User: What is the target, and where does the binder sit?

Model: It is a PTS EIIB type-2 domain-containing protein from Anaerolineae, possibly just one domain of it. The binder, a nanobody, is modelled against a patch of helices and loops that includes both ends of the target chain. All structures and outcomes here are computed predictions, and none comes from an assay.

User: These are the sequences, numbered sequentially along each chain rather than by an antibody scheme.

Target: MRIIIISGCSAGVAHSKMITAALRKELESRQFEVAVEEHGGWGSPKRIDSEFIRTADLVILVTAIRIMGMERFQHLPIYKEEVHKALMNPKETVDKALEMLQNVKKE

Starting nanobody: QVQLVESGGGLVQAGGSLRLSCAASGFTDRIYAAHWYRQAPGKEREWVAAINWSNGNTHYADSVKGRFTISRDNAKNTVYLQMNSLKPEDTAVYYCNVRALGRGFRPAEYWGQGTQVTVSA

Modelled complex:
Amino acid sequence: MRIIIISGCSAGVAHSKMITAALRKELESRQFEVAVEEHGGWGSPKRIDSEFIRTADLVILVTAIRIMGMERFQHLPIYKEEVHKALMNPKETVDKALEMLQNVKKE
Amino acid sequence: QVQLVESGGGLVQAGGSLRLSCAASGFTDRIYAAHWYRQAPGKEREWVAAINWSNGNTHYADSVKGRFTISRDNAKNTVYLQMNSLKPEDTAVYYCNVRALGRGFRPAEYWGQGTQVTVSA
């Protein structure tokens, strides 16, 4: 399973890296493939490879700022989480994102 | 065990239509997405279409947009590919790919055996 993490913080890219590091650690401990994109720094972030985006299963979005280029992910399920929740309990953030895949819409 | 059985392939003239089916059986895991891939002789396998199982959101390769439609039937655990306005370039073996979450949110990925689609000029 391939999971994309998008983070953003107005305080700068260092805080964005803290968010992605916490979530990446949790996801990789579960043997998921992870790609990250960290916003809020000087200049454009290093963008995730388009092959990874096309074949990904889930986006976890944790941002306090507007993220440029979100149209790249519009075909994927996106789980949004608050910055402080993702940092304080990354395990719970990951569990809720995976629950969304199973229960996204009632039919 | 888990099995994916594709059907609906065959020979068709250009401009024609085919409907592929992929019946999933033996699943104890919850399916969350299905994909169609295709592989022409001497080429690498290419992605064609995807559907999210729970909400029905779809996504297509540029080469098939407007001509192909992926759909699903949750009650039957079946995914479909309706192929319209077929071209000789669509000639390939078409593969069903099903993605599921098992116990403890463990991911699993399954492939069908493939069904041949041949489009004559």

In the first round, is R30W predicted to harm or help the complex?

Model: Harm it. Arg30 in the binder's CDR1 packs against target Gln102 and hydrogen-bonds to its backbone and to Asn103. With tryptophan there is no reliable pose, perhaps because a rigid ring cannot replace that flexible, polar reach.

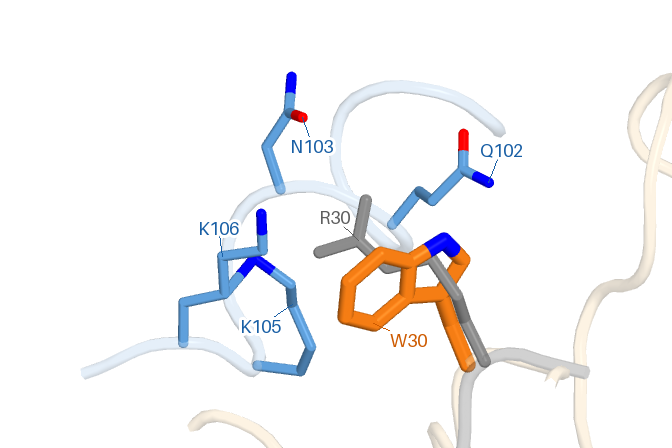
R30W near target Gln102 and Asn103, with the old side chain gray, the new one orange and target residues blue. Each close-up shows one of several predicted models, with close polar atoms joined by dashes; the text goes by what most predictions agree on, which may be fewer bonds.

User: Does N52E weaken predicted binding?

Model: Yes, it does. Asn52 in CDR2 rests against target Pro77, and the glutamate variant has no dependable placement. A longer, charged side chain may fit poorly beside that nonpolar ring.

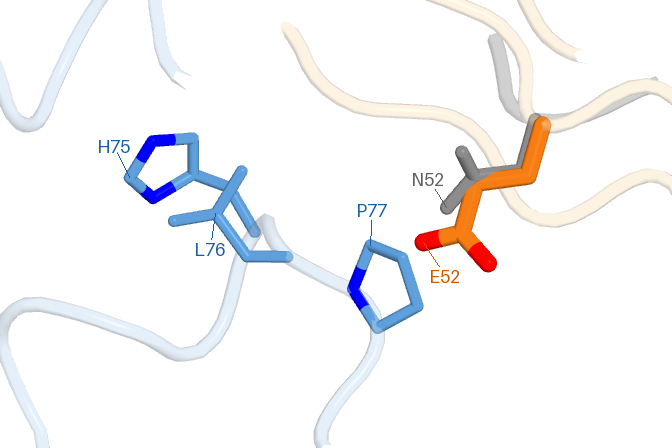
N52E near target His75, Leu76 and Pro77.

User: Does R99L weaken or strengthen the modelled grip?

Model: It weakens it. Arg99 in CDR3 forms a salt bridge with target Asp57 and a hydrogen bond to the backbone of target Thr55. Leucine's side chain can make neither, which probably explains why its pose is uncertain.

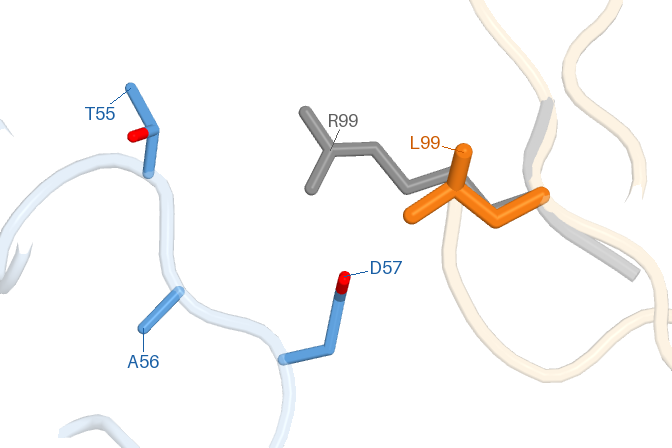
R99L laid onto the earlier pose, near target Thr55 and Asp57.

User: Might the N57G variant be expected to bind more poorly?

Model: No, it should bind far better, and it becomes the parent sequence. The binder's Asn57, in CDR2, has no consistent contact, and glycine only brushes target Gln74 and His75. The gains lie nearby: binder Ala50 and Asn52 now pack on His75, and Asn52 hydrogen-bonds to the backbone of target Leu76. Glycine's backbone freedom may let the loop settle against the target.

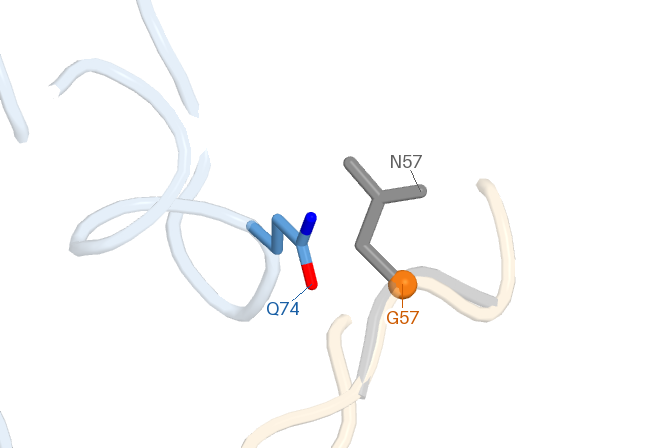
N57G near target Gln74, with the old binder laid onto the new pose.

User: Would G57T count as affinity-maturing in the predictions?

Model: No, it erodes predicted affinity. Threonine only grazes target His75, and the pose shifts. New contacts form with target Arg54, Met1 and Phe32, but those just gained by binder Ala50 and Asn52 vanish. A branched residue may restrict the loop too much.

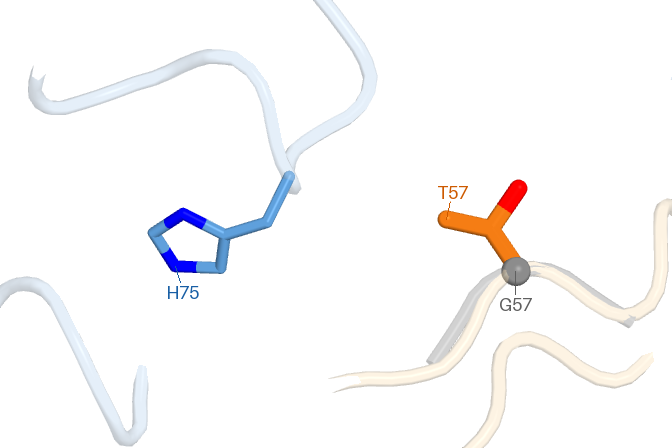
G57T near target His75, with the old binder laid onto the new pose.

User: Tell me whether R99K gains or loses predicted affinity.

Model: It loses affinity, although lysine keeps the links to target Asp57 and Thr55. Over in CDR2, Ala50 and Asn52 leave target His75, and Asn52 trades its bond with Leu76 for packing on Pro77. Charge alone seems insufficient, and arginine's length and flat tip may help position the binder.

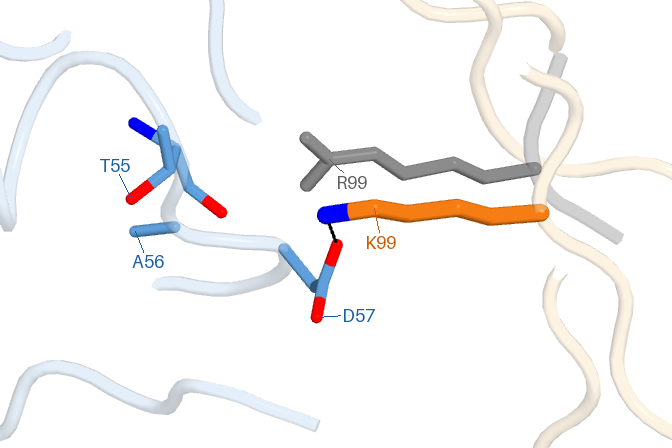
R99K near target Thr55, Ala56 and Asp57.

User: Is F105L harmful or helpful to the modelled complex?

Model: Harmful. Phe105 in CDR3 lies across target Asp95, Leu98, Glu99 and Gln102, and leucine no longer reaches Asp95. Binder Leu101 also loses target Met1, though binder Thr58 gains a backbone hydrogen bond to Gln74. The ring probably covers this helix face more fully.

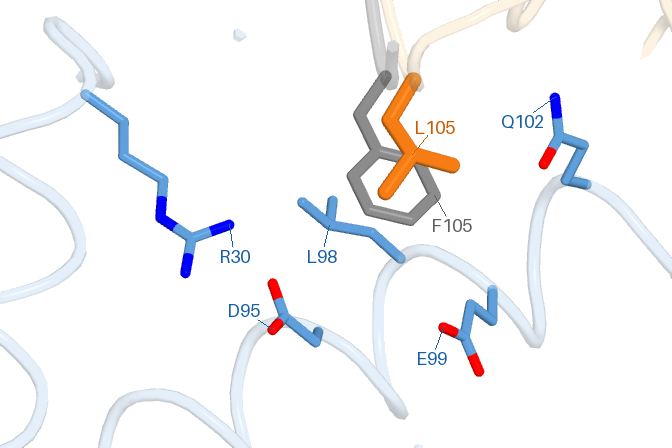
F105L near target Asp95, Leu98, Glu99 and Gln102.

User: Is G57A predicted to weaken binding?

Model: Yes, greatly. Glycine's light touch on target Gln74 and His75 gives way to an unresolved pose. Alanine is smaller than threonine yet fares worse, so the loop may need a backbone shape that favors glycine, rather than simply less bulk.

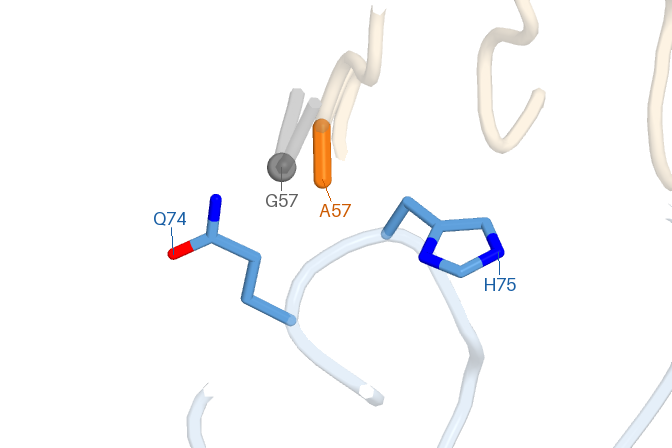
G57A near target Gln74 and His75.

User: Should R99M loosen or tighten the predicted grip?

Model: It loosens it sharply, and no trustworthy pose emerges. Methionine is long and flexible, but lacks the charge and hydrogen-bond donors that arginine presumably needs for target Asp57 and Thr55.

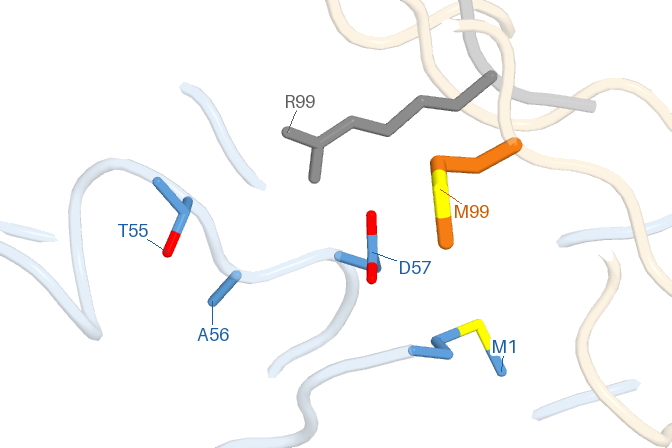
R99M near target Met1, Thr55, Ala56 and Asp57.

User: Is poorer binding expected from T58S?

Model: No, better binding is expected, so the parent sequence now carries N57G/T58S. Thr58 in CDR2 only skims target Gln74 and His75, whereas serine hydrogen-bonds to Gln74 through its own backbone. Shedding a methyl group may help the main chain adopt that position.

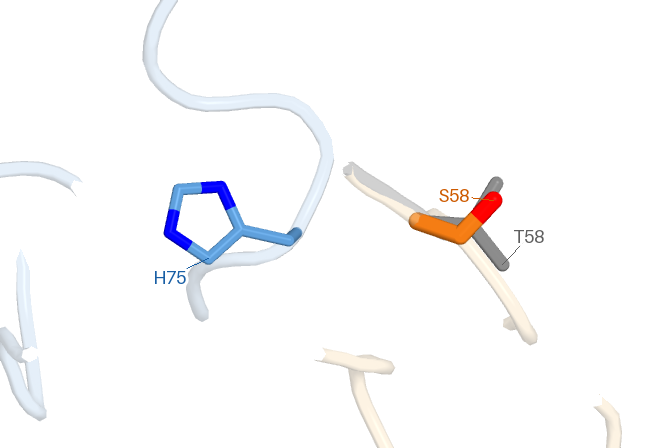
T58S near target His75.

User: Would F105G mature the predicted affinity?

Model: No, it erodes it severely. Of the ring's packing along the target helix, only a faint contact with Gln102 survives. Binder Leu101 also loses target Met1 and Leu98, suggesting that the ring supports the neighboring part of CDR3.

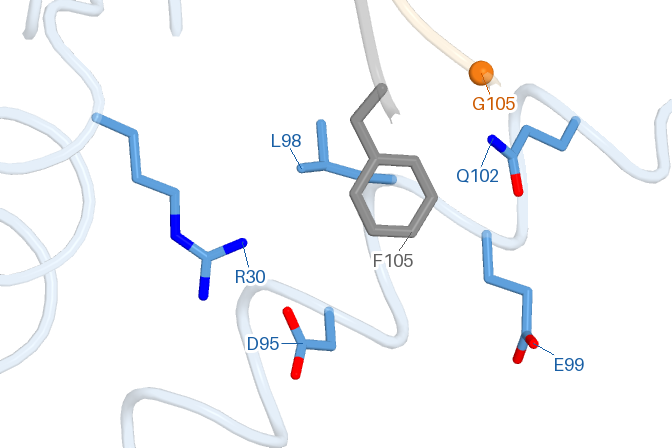
F105G near target Asp95, Leu98, Glu99 and Gln102.

User: Does the I51D variant gain or lose computed affinity?

Model: It loses a great deal. Ile51 in CDR2 hardly meets target His75, and aspartate makes no lasting contact. The pose moves, creating some contacts but separating binder Arg30, Tyr32 and Ala50 from target Asn103, Asp57 and His75, respectively, in Tyr32's case by breaking the hydrogen bond. This isoleucine usually faces a nanobody's core, so a charge may unsettle the loop's base.

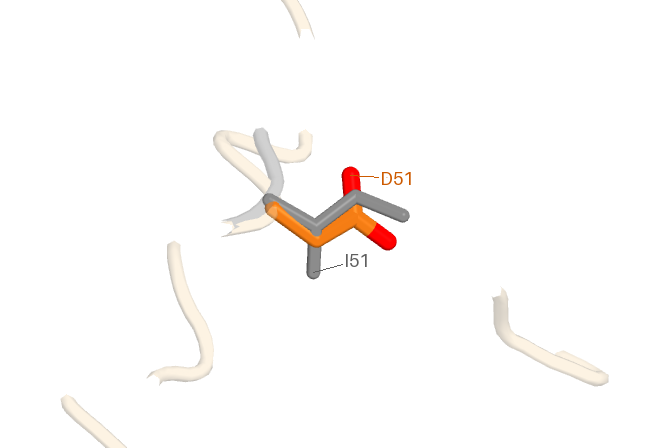
I51D, with the old binder laid onto the new pose.

User: Is S58G predicted to hurt or help the complex?

Model: Hurt it badly. The backbone hydrogen bond to target Gln74 goes and the pose shifts. Binder Tyr32 gains target Met1, but Arg30 loses target Asn103, and Ala50's packing and Asn52's backbone bond with target His75 disappear. A second consecutive glycine may leave CDR2 too loose.

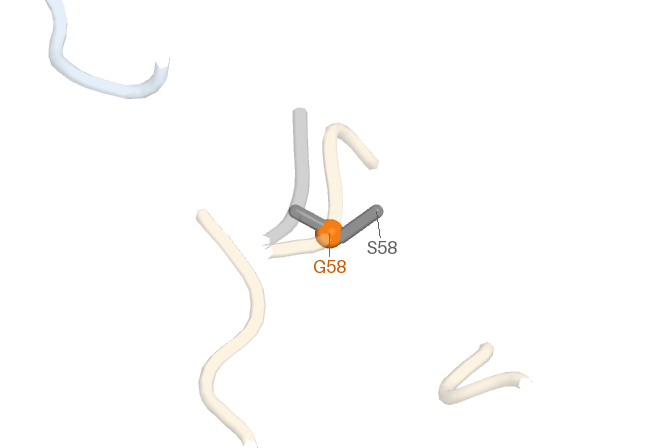
S58G, with the old binder laid onto the new pose.

User: Does S58Q weaken binding in the predictions?

Model: Yes, substantially. Glutamine gives up the bond to target Gln74 and only brushes it and His75. Binder Asn52 loses its backbone bond with His75, and Phe105 loses target Asp95. This position seems to suit a small side chain better than either a long one or none.

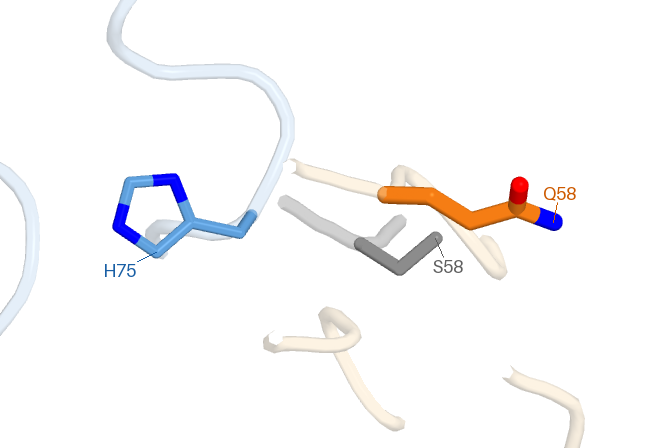
S58Q near target His75.

User: Does P107A weaken or strengthen the computed grip?

Model: It weakens it greatly. Alanine at this CDR3 position still packs on target Met1, as proline does. However, binder Leu101 loses target Met1 and Leu98, and Asn52 loses its backbone bond with target His75. Proline's rigidity may hold the loop in shape.

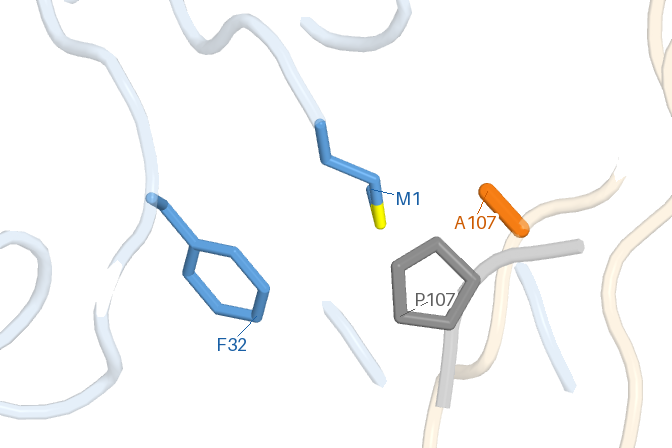
P107A near target Met1 and Phe32.

User: Might F105W be expected to bind less well?

Model: Yes, far poorer binding is expected. Phenylalanine's fit from target Asp95 to Gln102 is replaced by no convincing pose. Since smaller residues also fare worse, the site appears selective for size and shape, with tryptophan perhaps too bulky.

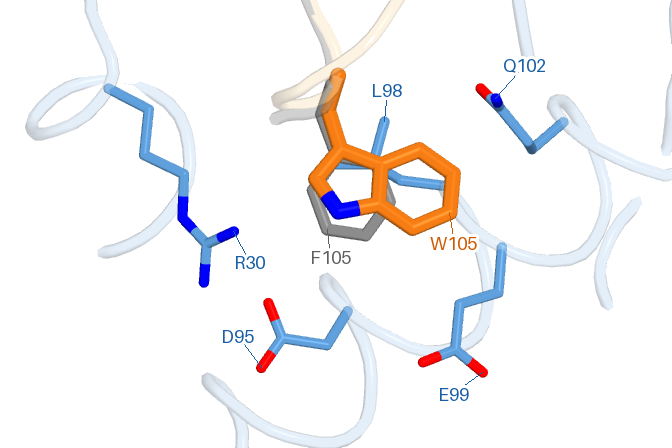
F105W near target Asp95, Leu98, Glu99 and Gln102.

User: Would Y32F be a maturing mutation, as modelled?

Model: No, predicted affinity falls. This CDR1 ring still packs on target Asp57 and Leu101, but without its hydroxyl it cannot hydrogen-bond to Asp57. Binder Arg30 and Phe105 also lose target Asn103 and Asp95, respectively. The hydroxyl probably helps anchor the binder.

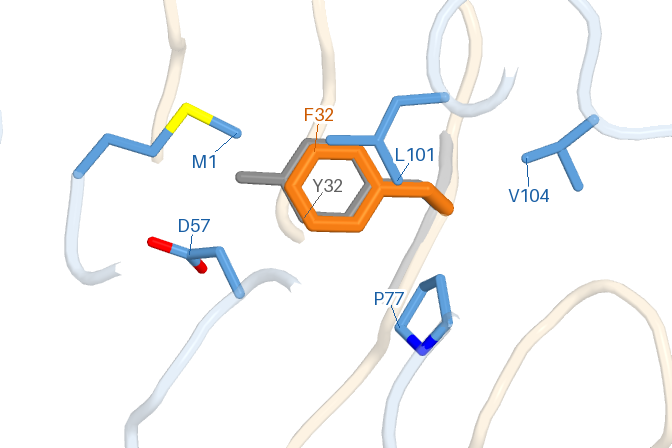
Y32F near target Asp57 and Leu101.

User: Tell me whether H59Q gains or loses predicted affinity.

Model: It gains affinity and joins the parent sequence. His59 in CDR2 packs on target His75. Glutamine keeps that contact, adds packing on Gln74 and hydrogen-bonds to the backbone of target Glu71. Its flexible amide probably reaches a carbonyl that the ring does not.

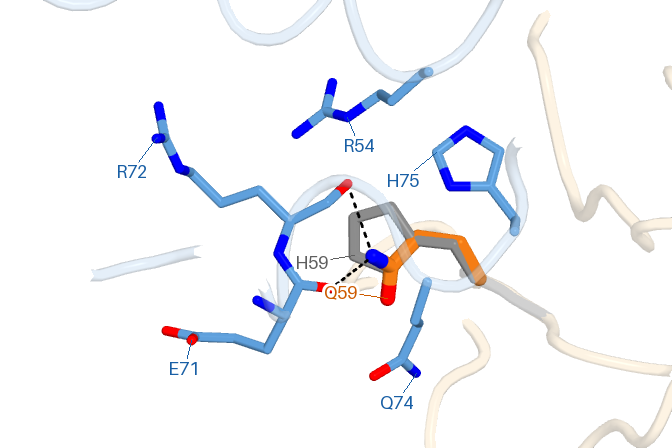
H59Q near target Glu71, Gln74 and His75.

User: Which design is best overall?

Model: N57G/T58S/H59Q, with all three mutations in CDR2. It has a confidently modelled interface and is predicted to bind far better than the starting nanobody.

Final sequence: QVQLVESGGGLVQAGGSLRLSCAASGFTDRIYAAHWYRQAPGKEREWVAAINWSNGGSQYADSVKGRFTISRDNAKNTVYLQMNSLKPEDTAVYYCNVRALGRGFRPAEYWGQGTQVTVSA

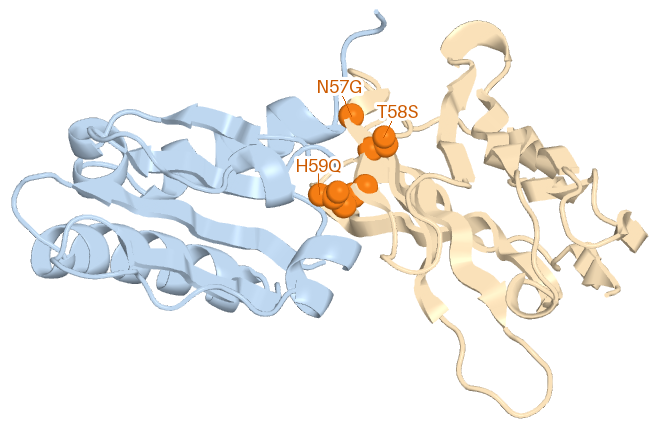
The whole final complex, with the target pale blue, the binder pale orange and side chains that differ from the start as orange spheres.

User: What does this target want from a binder?

Model: The predictions favor a CDR2 that lies closely along the target from Glu71 to Leu76, relying heavily on backbone hydrogen bonds. In the binder, that means flexible Gly57, small Ser58 and amides at Asn52 and Gln59, with hydrophobic Ile51 likely supporting them.

At target Asp57, they favor both the salt bridge from binder Arg99 and the hydroxyl of Tyr32. Against the target's last helix and Met1, they favor a CDR3 with a medium-sized aromatic at Phe105, nonpolar Leu101 and rigid Pro107. Binder Arg30 supplies a long polar side chain beside target Asn103, while framework Trp47, untested here, packs on target Arg54 and Thr55.

On the binder, the predictions argue against acids at 51 or 52, a side chain at 57, glycine or a long residue at 58, tryptophan at 30, and shrinking or enlarging Phe105. Even R99K and Y32F, which look conservative, lower predicted affinity.